Editing an antibody Fv against a FeoA-like domain

The target is a ferrous iron transporter FeoA-like domain-containing protein from Eubacteriales, possibly a single domain of it.

Target sequence: MKKGPPAHTGYERKGNGGVVMQSLSEVKAGAVCTIKWMFGNPQVMEFMHQHDIREGSTINVFQHGRDSMIIGMNNMRLAIGNEVAERIKV

Starting Fv sequence: VH: QVQLVQSGAEVKKPGSSVKVSCKASGYTYRFDPIHWVRQAPGQGLEWIGVIKLGLGTTAYNQKFKGRATITADKSTSTAYMELSSLRSEDTAVYYCARNVYLSYDSDDYEVVWGQGTLVTVSS VL: QIQLTQSPSSLSASVGDRVTITCSASSSVRNIYWYQQKPGKAPKAWIYKTSNLASGVPSRFSGSGSGTDYTLTISSLQPEDFATYYCQQDKEVPWTFGGGTKVEIK

Structure prediction before any mutation:
Amino acid sequence: MKKGPPAHTGYERKGNGGVVMQSLSEVKAGAVCTIKWMFGNPQVMEFMHQHDIREGSTINVFQHGRDSMIIGMNNMRLAIGNEVAERIKV
Amino acid sequence: QVQLVQSGAEVKKPGSSVKVSCKASGYTYRFDPIHWVRQAPGQGLEWIGVIKLGLGTTAYNQKFKGRATITADKSTSTAYMELSSLRSEDTAVYYCARNVYLSYDSDDYEVVWGQGTLVTVSS
Amino acid sequence: QIQLTQSPSSLSASVGDRVTITCSASSSVRNIYWYQQKPGKAPKAWIYKTSNLASGVPSRFSGSGSGTDYTLTISSLQPEDFATYYCQQDKEVPWTFGGGTKVEIK
């Protein structure tokens, strides 16, 4: 099982229509958001994909601690480090 | 241990296109990013875009969107960057670069660069 | 996009001098990456995540900073340190680079 922070993020602007992308690490507990871009250590990315967490996925932020977050869907929860969350744009 | 080998130098006329290749050697993952960066003579570094090698998904610097196209052939671990409607200010060395993660589950990486491909645009 | 301003753009110093290069971001970043580039060569990773030396980088190099202000320091300049140094942010796409600092040895 992999955990811990991955690297680099990237996104493409969605135009001037007011779309704002933020880092998942800035999202408060209780929010629901859709992943727009995710980037990082390939091992961590593969692990996320195995749990159906990928670009286009809608996820819940269940808990936001000092160093980590708990995210997921109705029947699944995953703890990720803040460095991982930083590389995920919502 | 990880190497990126790029195609050779090219001389192009204004208005044409160029396609530069970048072959990743060593072990690769389908999520491996290949970045493209250019450097005009005597100038700094300018990021063009990135592709996730196995997935084919891309992101571009808006400056180059519409002219740059980044693709990959995952069966050969090769990324390509094509730049169209060339003009003299596109004369530069074009680099590919890859994040090499330093441990199995960390955000720590170093960037490994290809040797560069000189593209000269002149009449 | 996040702009990085390096200072100075060039400098000339003697072997043994302490050299400091600055990198200022137009908005807060978490980390800065540094590259060394010698003439005719590709850039090489030098410092990652603000303060960590890349493989093979001599201990006379150090990096520090936070928020918008970052530095690369060479404690005792050596002849092989002649190069241009670039900073880079990876907080946002597009990646952006500083304009470079050319270090010349007297």

Numbering runs sequentially along each chain. Antibody residues are labelled heavy or light, and all others belong to the target. Every structure here, and the effect of every edit, is inferred by computation rather than measured.

At the starting site, heavy CDR-H1 lies against the target helix bearing Pro42 and Glu46, and CDR-H2 meets Trp37, Met38 and Glu55. CDR-H3 runs past Asn41 and, with the light chain, reaches a charged patch of Glu83, Glu86 and Arg87. Each candidate is built on the current lead, initially this starting Fv.

1. Heavy F31I replaces a CDR-H1 ring that rests against Pro42, Met45, Glu46 and His49. In this variant, predicted recognition of the target is poorer than in the current lead. No reliable pose emerges, but a smaller, branched isoleucine probably cannot cover the helix as the ring does.

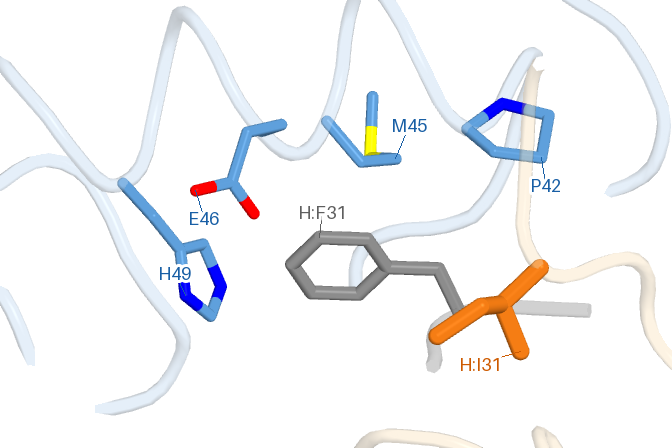
Heavy F31I laid onto the earlier pose, with the old side chain gray, the new one orange, and target Pro42, Met45, Glu46 and His49 blue. The close-ups each come from a single predicted structure, whose polar contacts are dashed; a bond that most other predictions lack is treated as absent in the text.

2. This candidate pairs heavy S106G, where the CDR-H3 backbone hydrogen-bonds to Asn41, with light R30S, where CDR-L1 forms a salt bridge with Glu86. Once both are made, the Fv is expected to grip more loosely than the current lead. Its placement is uncertain. Either the lost charge pair or a more flexible loop could be responsible.

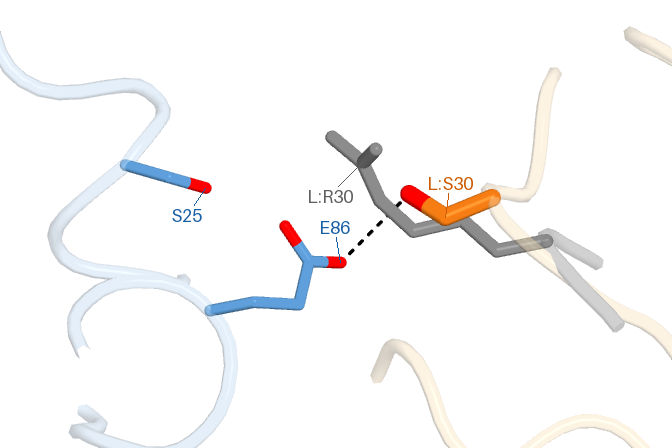
Light R30S with target Ser25 and Glu86.

3. Light D90K reverses the charge of a CDR-L3 residue that holds Arg87 by a salt bridge and a backbone hydrogen bond. The computed verdict is that it makes little difference, and the lead stays. The lysine only grazes Phe39 and Lys89. In a shifted pose, heavy Tyr29 gains hydrogen bonds to Glu46 and the Pro42 backbone, while heavy Ser103 and Ser106 lose theirs to Asn41. The gains may offset the losses.

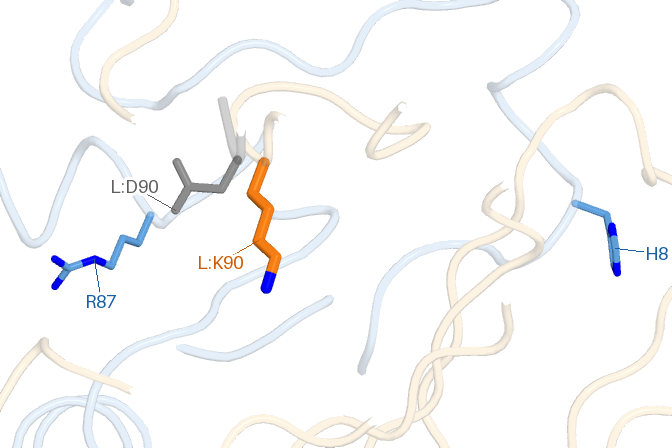
Light D90K with target His8 and Arg87.

4. Heavy D107L removes a CDR-H3 carboxylate that pairs with Arg87 but also touches the like-charged Glu83. Predicted binding worsens, with no dependable pose. Attraction to Arg87 seems to matter more than relief from the neighbouring negative charge.

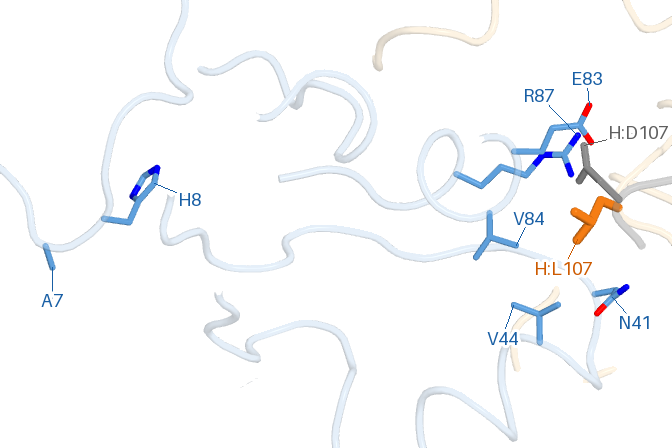
Heavy D107L with target Asn41, Val44, Glu83 and Arg87.

5. Heavy D107T puts a small polar side chain at the same position beside Glu83 and Arg87. Modelled recognition is poorer than in the current lead, and the new contacts cannot be assigned. A hydroxyl apparently cannot stand in for the charge.

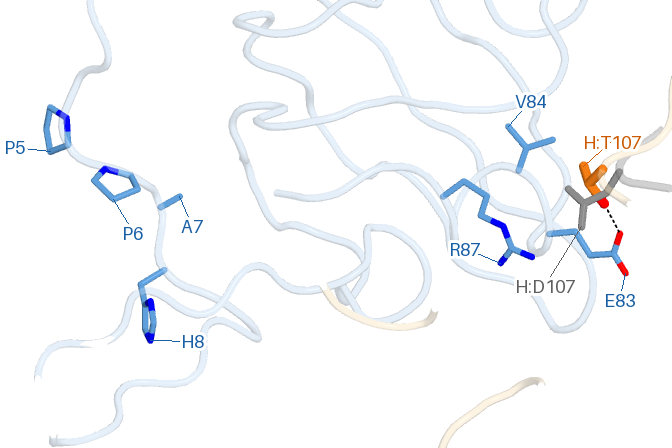
Heavy D107T with target Glu83, Val84 and Arg87.

6. Heavy R30Y and heavy D107S replace the salt-bridge partners of Glu46 and Arg87, respectively. With both made, the expected grip is looser than the current lead's, and the pose is unresolved. Neither edit is isolated, although the result fits a preference for aspartate at heavy 107.

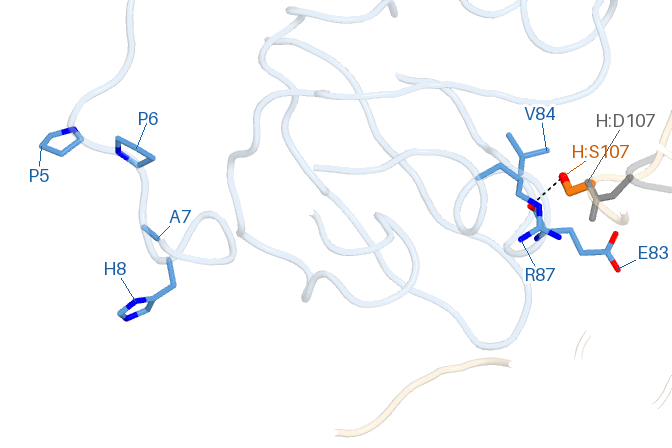
Heavy D107S with target Glu83, Val84 and Arg87.

7. Heavy Y101L exchanges a CDR-H3 ring that lies along Gly40, Asn41 and Pro42. The edit is predicted to be detrimental and yields no trustworthy pose. A flat ring probably fits this junction of loop and helix better than leucine does.

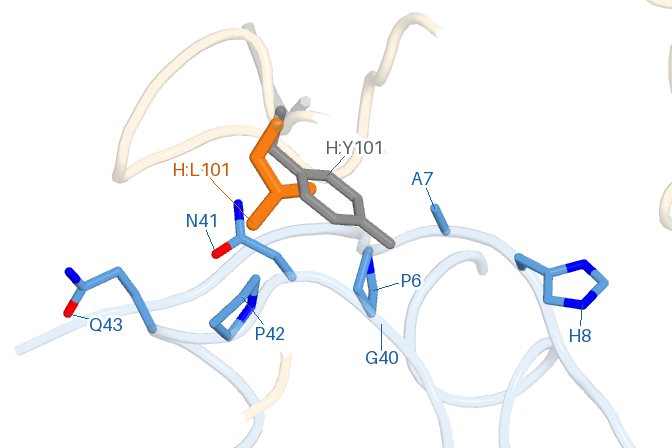
Heavy Y101L laid onto the earlier pose, with target Gly40, Asn41, Pro42 and Gln43.

8. Heavy D105Y changes a CDR-H3 aspartate that scarcely reaches Asn41 and Val44. Predicted binding improves, and this candidate becomes the current lead. The pose adjusts, and the tyrosine settles against Gln43 and Val44. Its ring likely buries surface that the short, charged side chain leaves exposed.

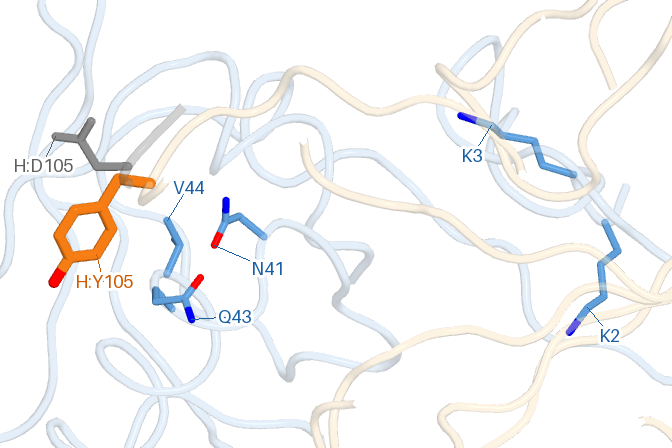
Heavy D105Y with target Asn41, Gln43 and Val44.

9. Heavy Y29T shortens a CDR-H1 residue that now touches Pro42 and hydrogen-bonds to Gln43, while light D90Y replaces a partner of Arg87. In this variant, computed recognition is poorer than in the current lead. Without a credible pose, lost helix contact cannot be separated from disruption near Arg87.

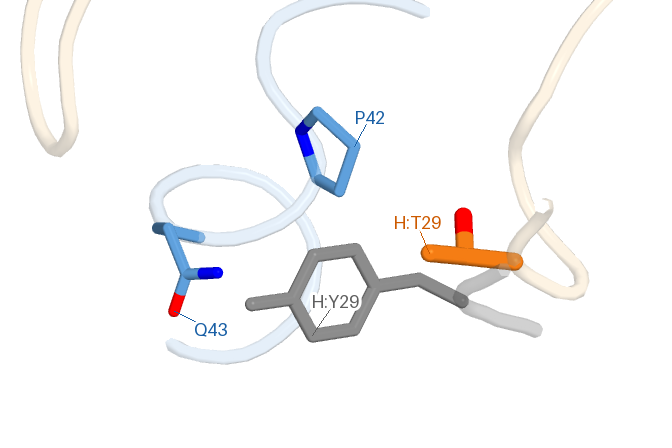
Heavy Y29T with target Pro42 and Gln43.

10. Heavy S103G removes the side chain from a CDR-H3 residue whose backbone hydrogen-bonds to Asn41. Once it is made, the Fv is predicted to grip more tightly, and the edit joins the lead. The backbone bond persists, while a salt bridge from light Lys91 to Glu26 disappears. These contacts do not explain the gain; glycine may let the loop bend with less strain.

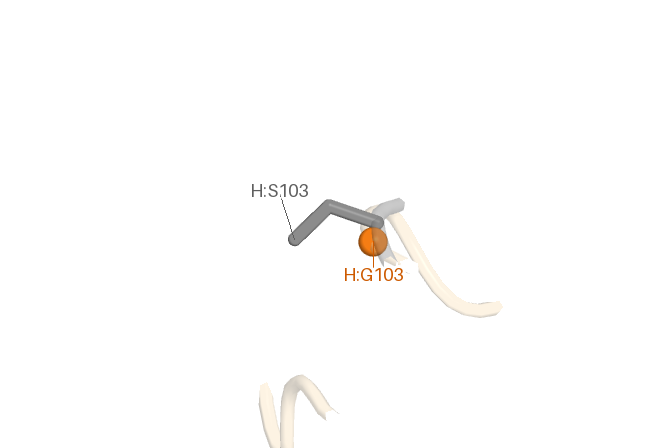
Heavy S103G, with no target residue near enough to draw.

11. Heavy G103Y installs a large ring at that same backbone contact with Asn41. The modelled effect is detrimental, so glycine stays. The bond survives, but the pose moves. Despite new backbone bonds elsewhere, heavy Phe31 leaves Pro42, heavy Pro33 and His35 leave Phe39, and heavy Asp108 approaches the like-charged Glu83. Bulk here may unseat the neighbouring loops.

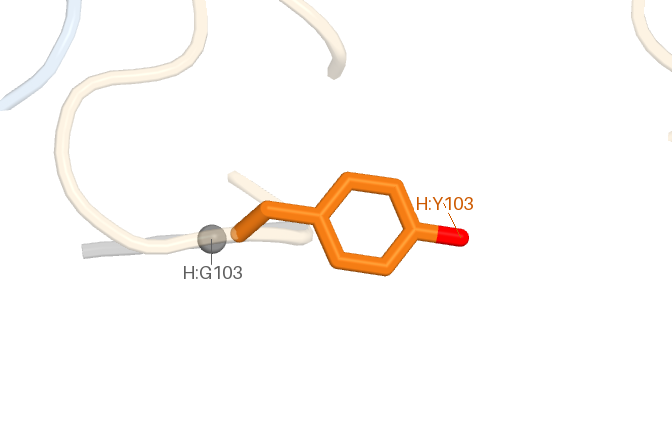
Heavy G103Y, with the old binder laid onto the new pose and no target residue near enough to draw.

12. Heavy K52S trims a CDR-H2 lysine that lies on Trp37, hydrogen-bonds to the Met38 backbone and pairs with Glu55. Computed binding worsens against the current lead. Serine makes no lasting contact, and heavy His35 loses Phe39 as the pose shifts. This site appears to use both the lysine's long hydrocarbon stem and its charged tip.

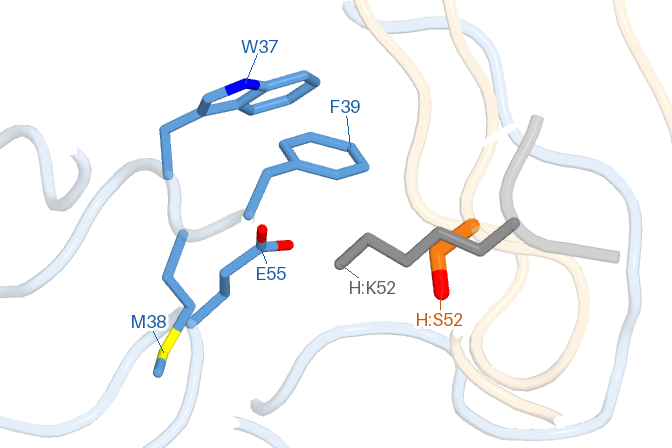
Heavy K52S with target Trp37, Met38, Phe39 and Glu55.

13. Light D90Q substitutes a neutral amide for the carboxylate paired with Arg87. Predicted recognition is far poorer than in the current lead. Glutamine merely brushes Phe39, and the displaced heavy chain loses packing against Phe39 and Pro42. Charge alone cannot explain this, since lysine is tolerated in candidate 3. The difference may lie in that candidate's compensating bonds or its earlier sequence background.

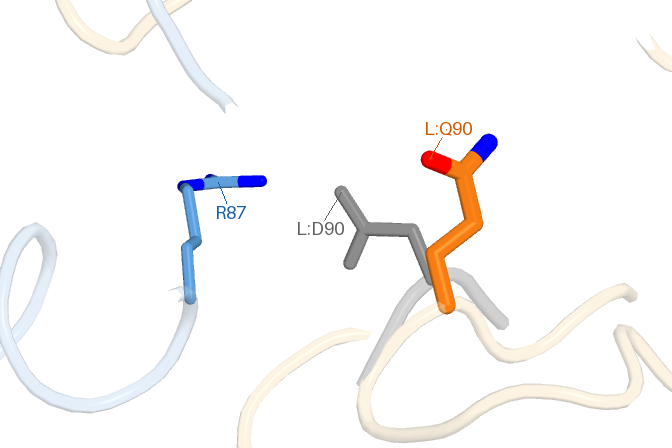
Light D90Q with target Arg87.

14. Heavy T58F enlarges a CDR-H2 residue at the edge of Trp37, and light W95V shrinks a CDR-L3 residue resting on Phe39. Together they are expected to loosen the grip relative to the current lead. Heavy Phe58 makes a backbone hydrogen bond to Arg13, while light Val95 has no stable contact. The shifted pose gains light-chain contacts with Met21 and Glu26 but loses heavy-chain packing on Phe39 and Pro42. Uncovering Phe39 is a plausible cause, though neither edit is tested alone.

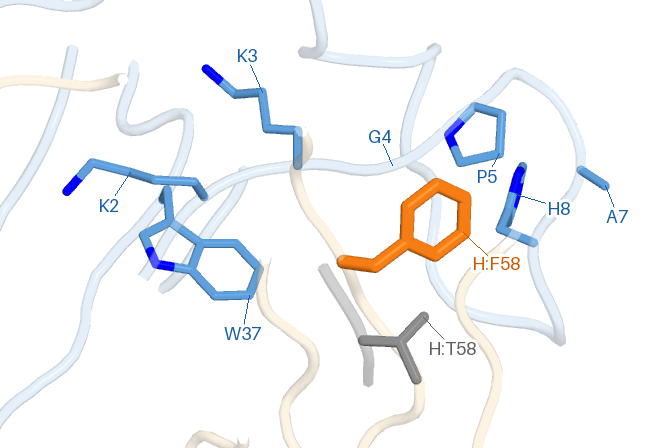
Heavy T58F with target Trp37 and N-terminal residues including Ala7 and His8.

15. Heavy Y105N replaces the ring lying against Gln43 and Val44. The predicted verdict is detrimental, and tyrosine stays. Asparagine only skims Asn41, Gln43 and Val44, and the pose trades contacts elsewhere as in candidate 14. Since aspartate also trails tyrosine, the ring's packing probably matters more than removal of charge.

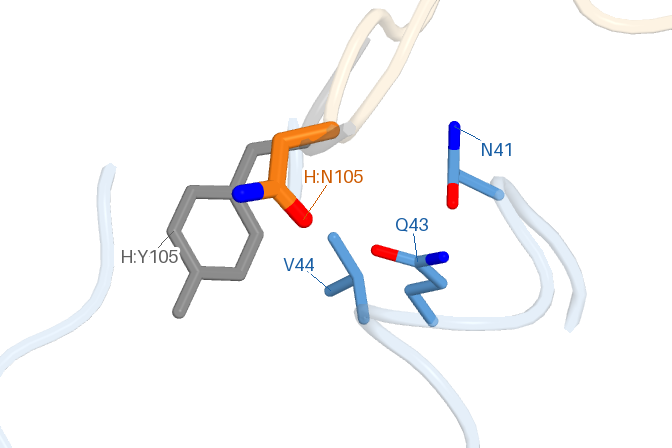
Heavy Y105N with target Asn41, Gln43 and Val44.

16. Heavy P33L alters a CDR-H1 contact with Phe39, and light K91Y alters a CDR-L3 residue with a backbone hydrogen bond to Lys89. Predicted binding improves, and both edits enter the lead. Heavy Leu33 still meets Phe39, and light Tyr91 keeps the backbone bond while adding a hydrogen bond to Glu26. Heavy His35 and Asp107 lose packing on Phe39 and Arg87, respectively. A better hydrophobic fit, the new bond or both could account for the gain.

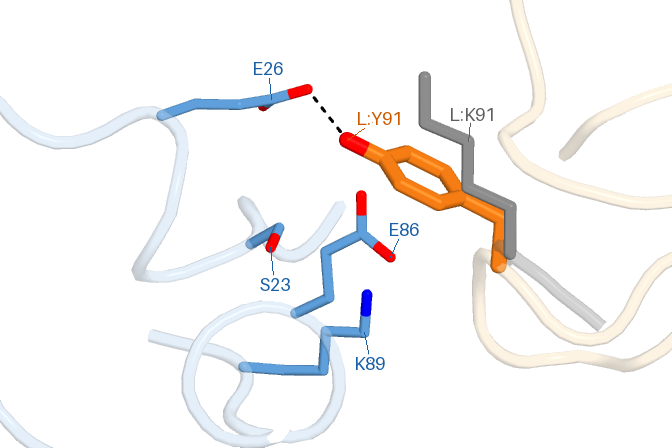
Light K91Y with target Ser23, Glu26, Glu86 and Lys89.

The best design overall is candidate 16, carrying heavy P33L, S103G and D105Y with light K91Y. It is predicted to bind far better than the starting Fv, with moderate confidence in the modelled interface.

Final Fv sequence: VH: QVQLVQSGAEVKKPGSSVKVSCKASGYTYRFDLIHWVRQAPGQGLEWIGVIKLGLGTTAYNQKFKGRATITADKSTSTAYMELSSLRSEDTAVYYCARNVYLGYYSDDYEVVWGQGTLVTVSS VL: QIQLTQSPSSLSASVGDRVTITCSASSSVRNIYWYQQKPGKAPKAWIYKTSNLASGVPSRFSGSGSGTDYTLTISSLQPEDFATYYCQQDYEVPWTFGGGTKVEIK

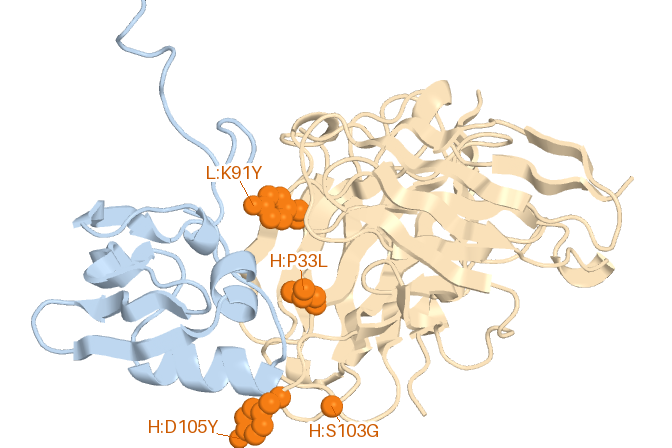
The final complex, with the target pale blue, the Fv pale orange and the side chains that differ from the start as orange spheres.

For this target, the predictions favor aromatic rings at heavy 31, 101 and 105, covering the stretch from Gly40 to His49, and a hydrophobic contact with Phe39 from heavy 33. Asn41 is held largely by the CDR-H3 backbone, with glycine the preferred residue among those tried at heavy 103. Leucine at heavy 33 and tyrosine at light 91 are supported only as a pair.

Around this core, the predictions favor complementary charges: lysine at heavy 52 for Glu55, and aspartate at heavy 107 for Arg87. Aspartate is also the safest choice at light 90, although its importance seems to depend on context. The arginines at heavy 30 and light 30, facing Glu46 and Glu86, look worth keeping on the weaker evidence of paired edits. The changes to avoid are shrinking the contact rings, neutralizing these charge pairs and adding bulk at heavy 103, along with shifts that draw the heavy chain off Phe39 and Pro42.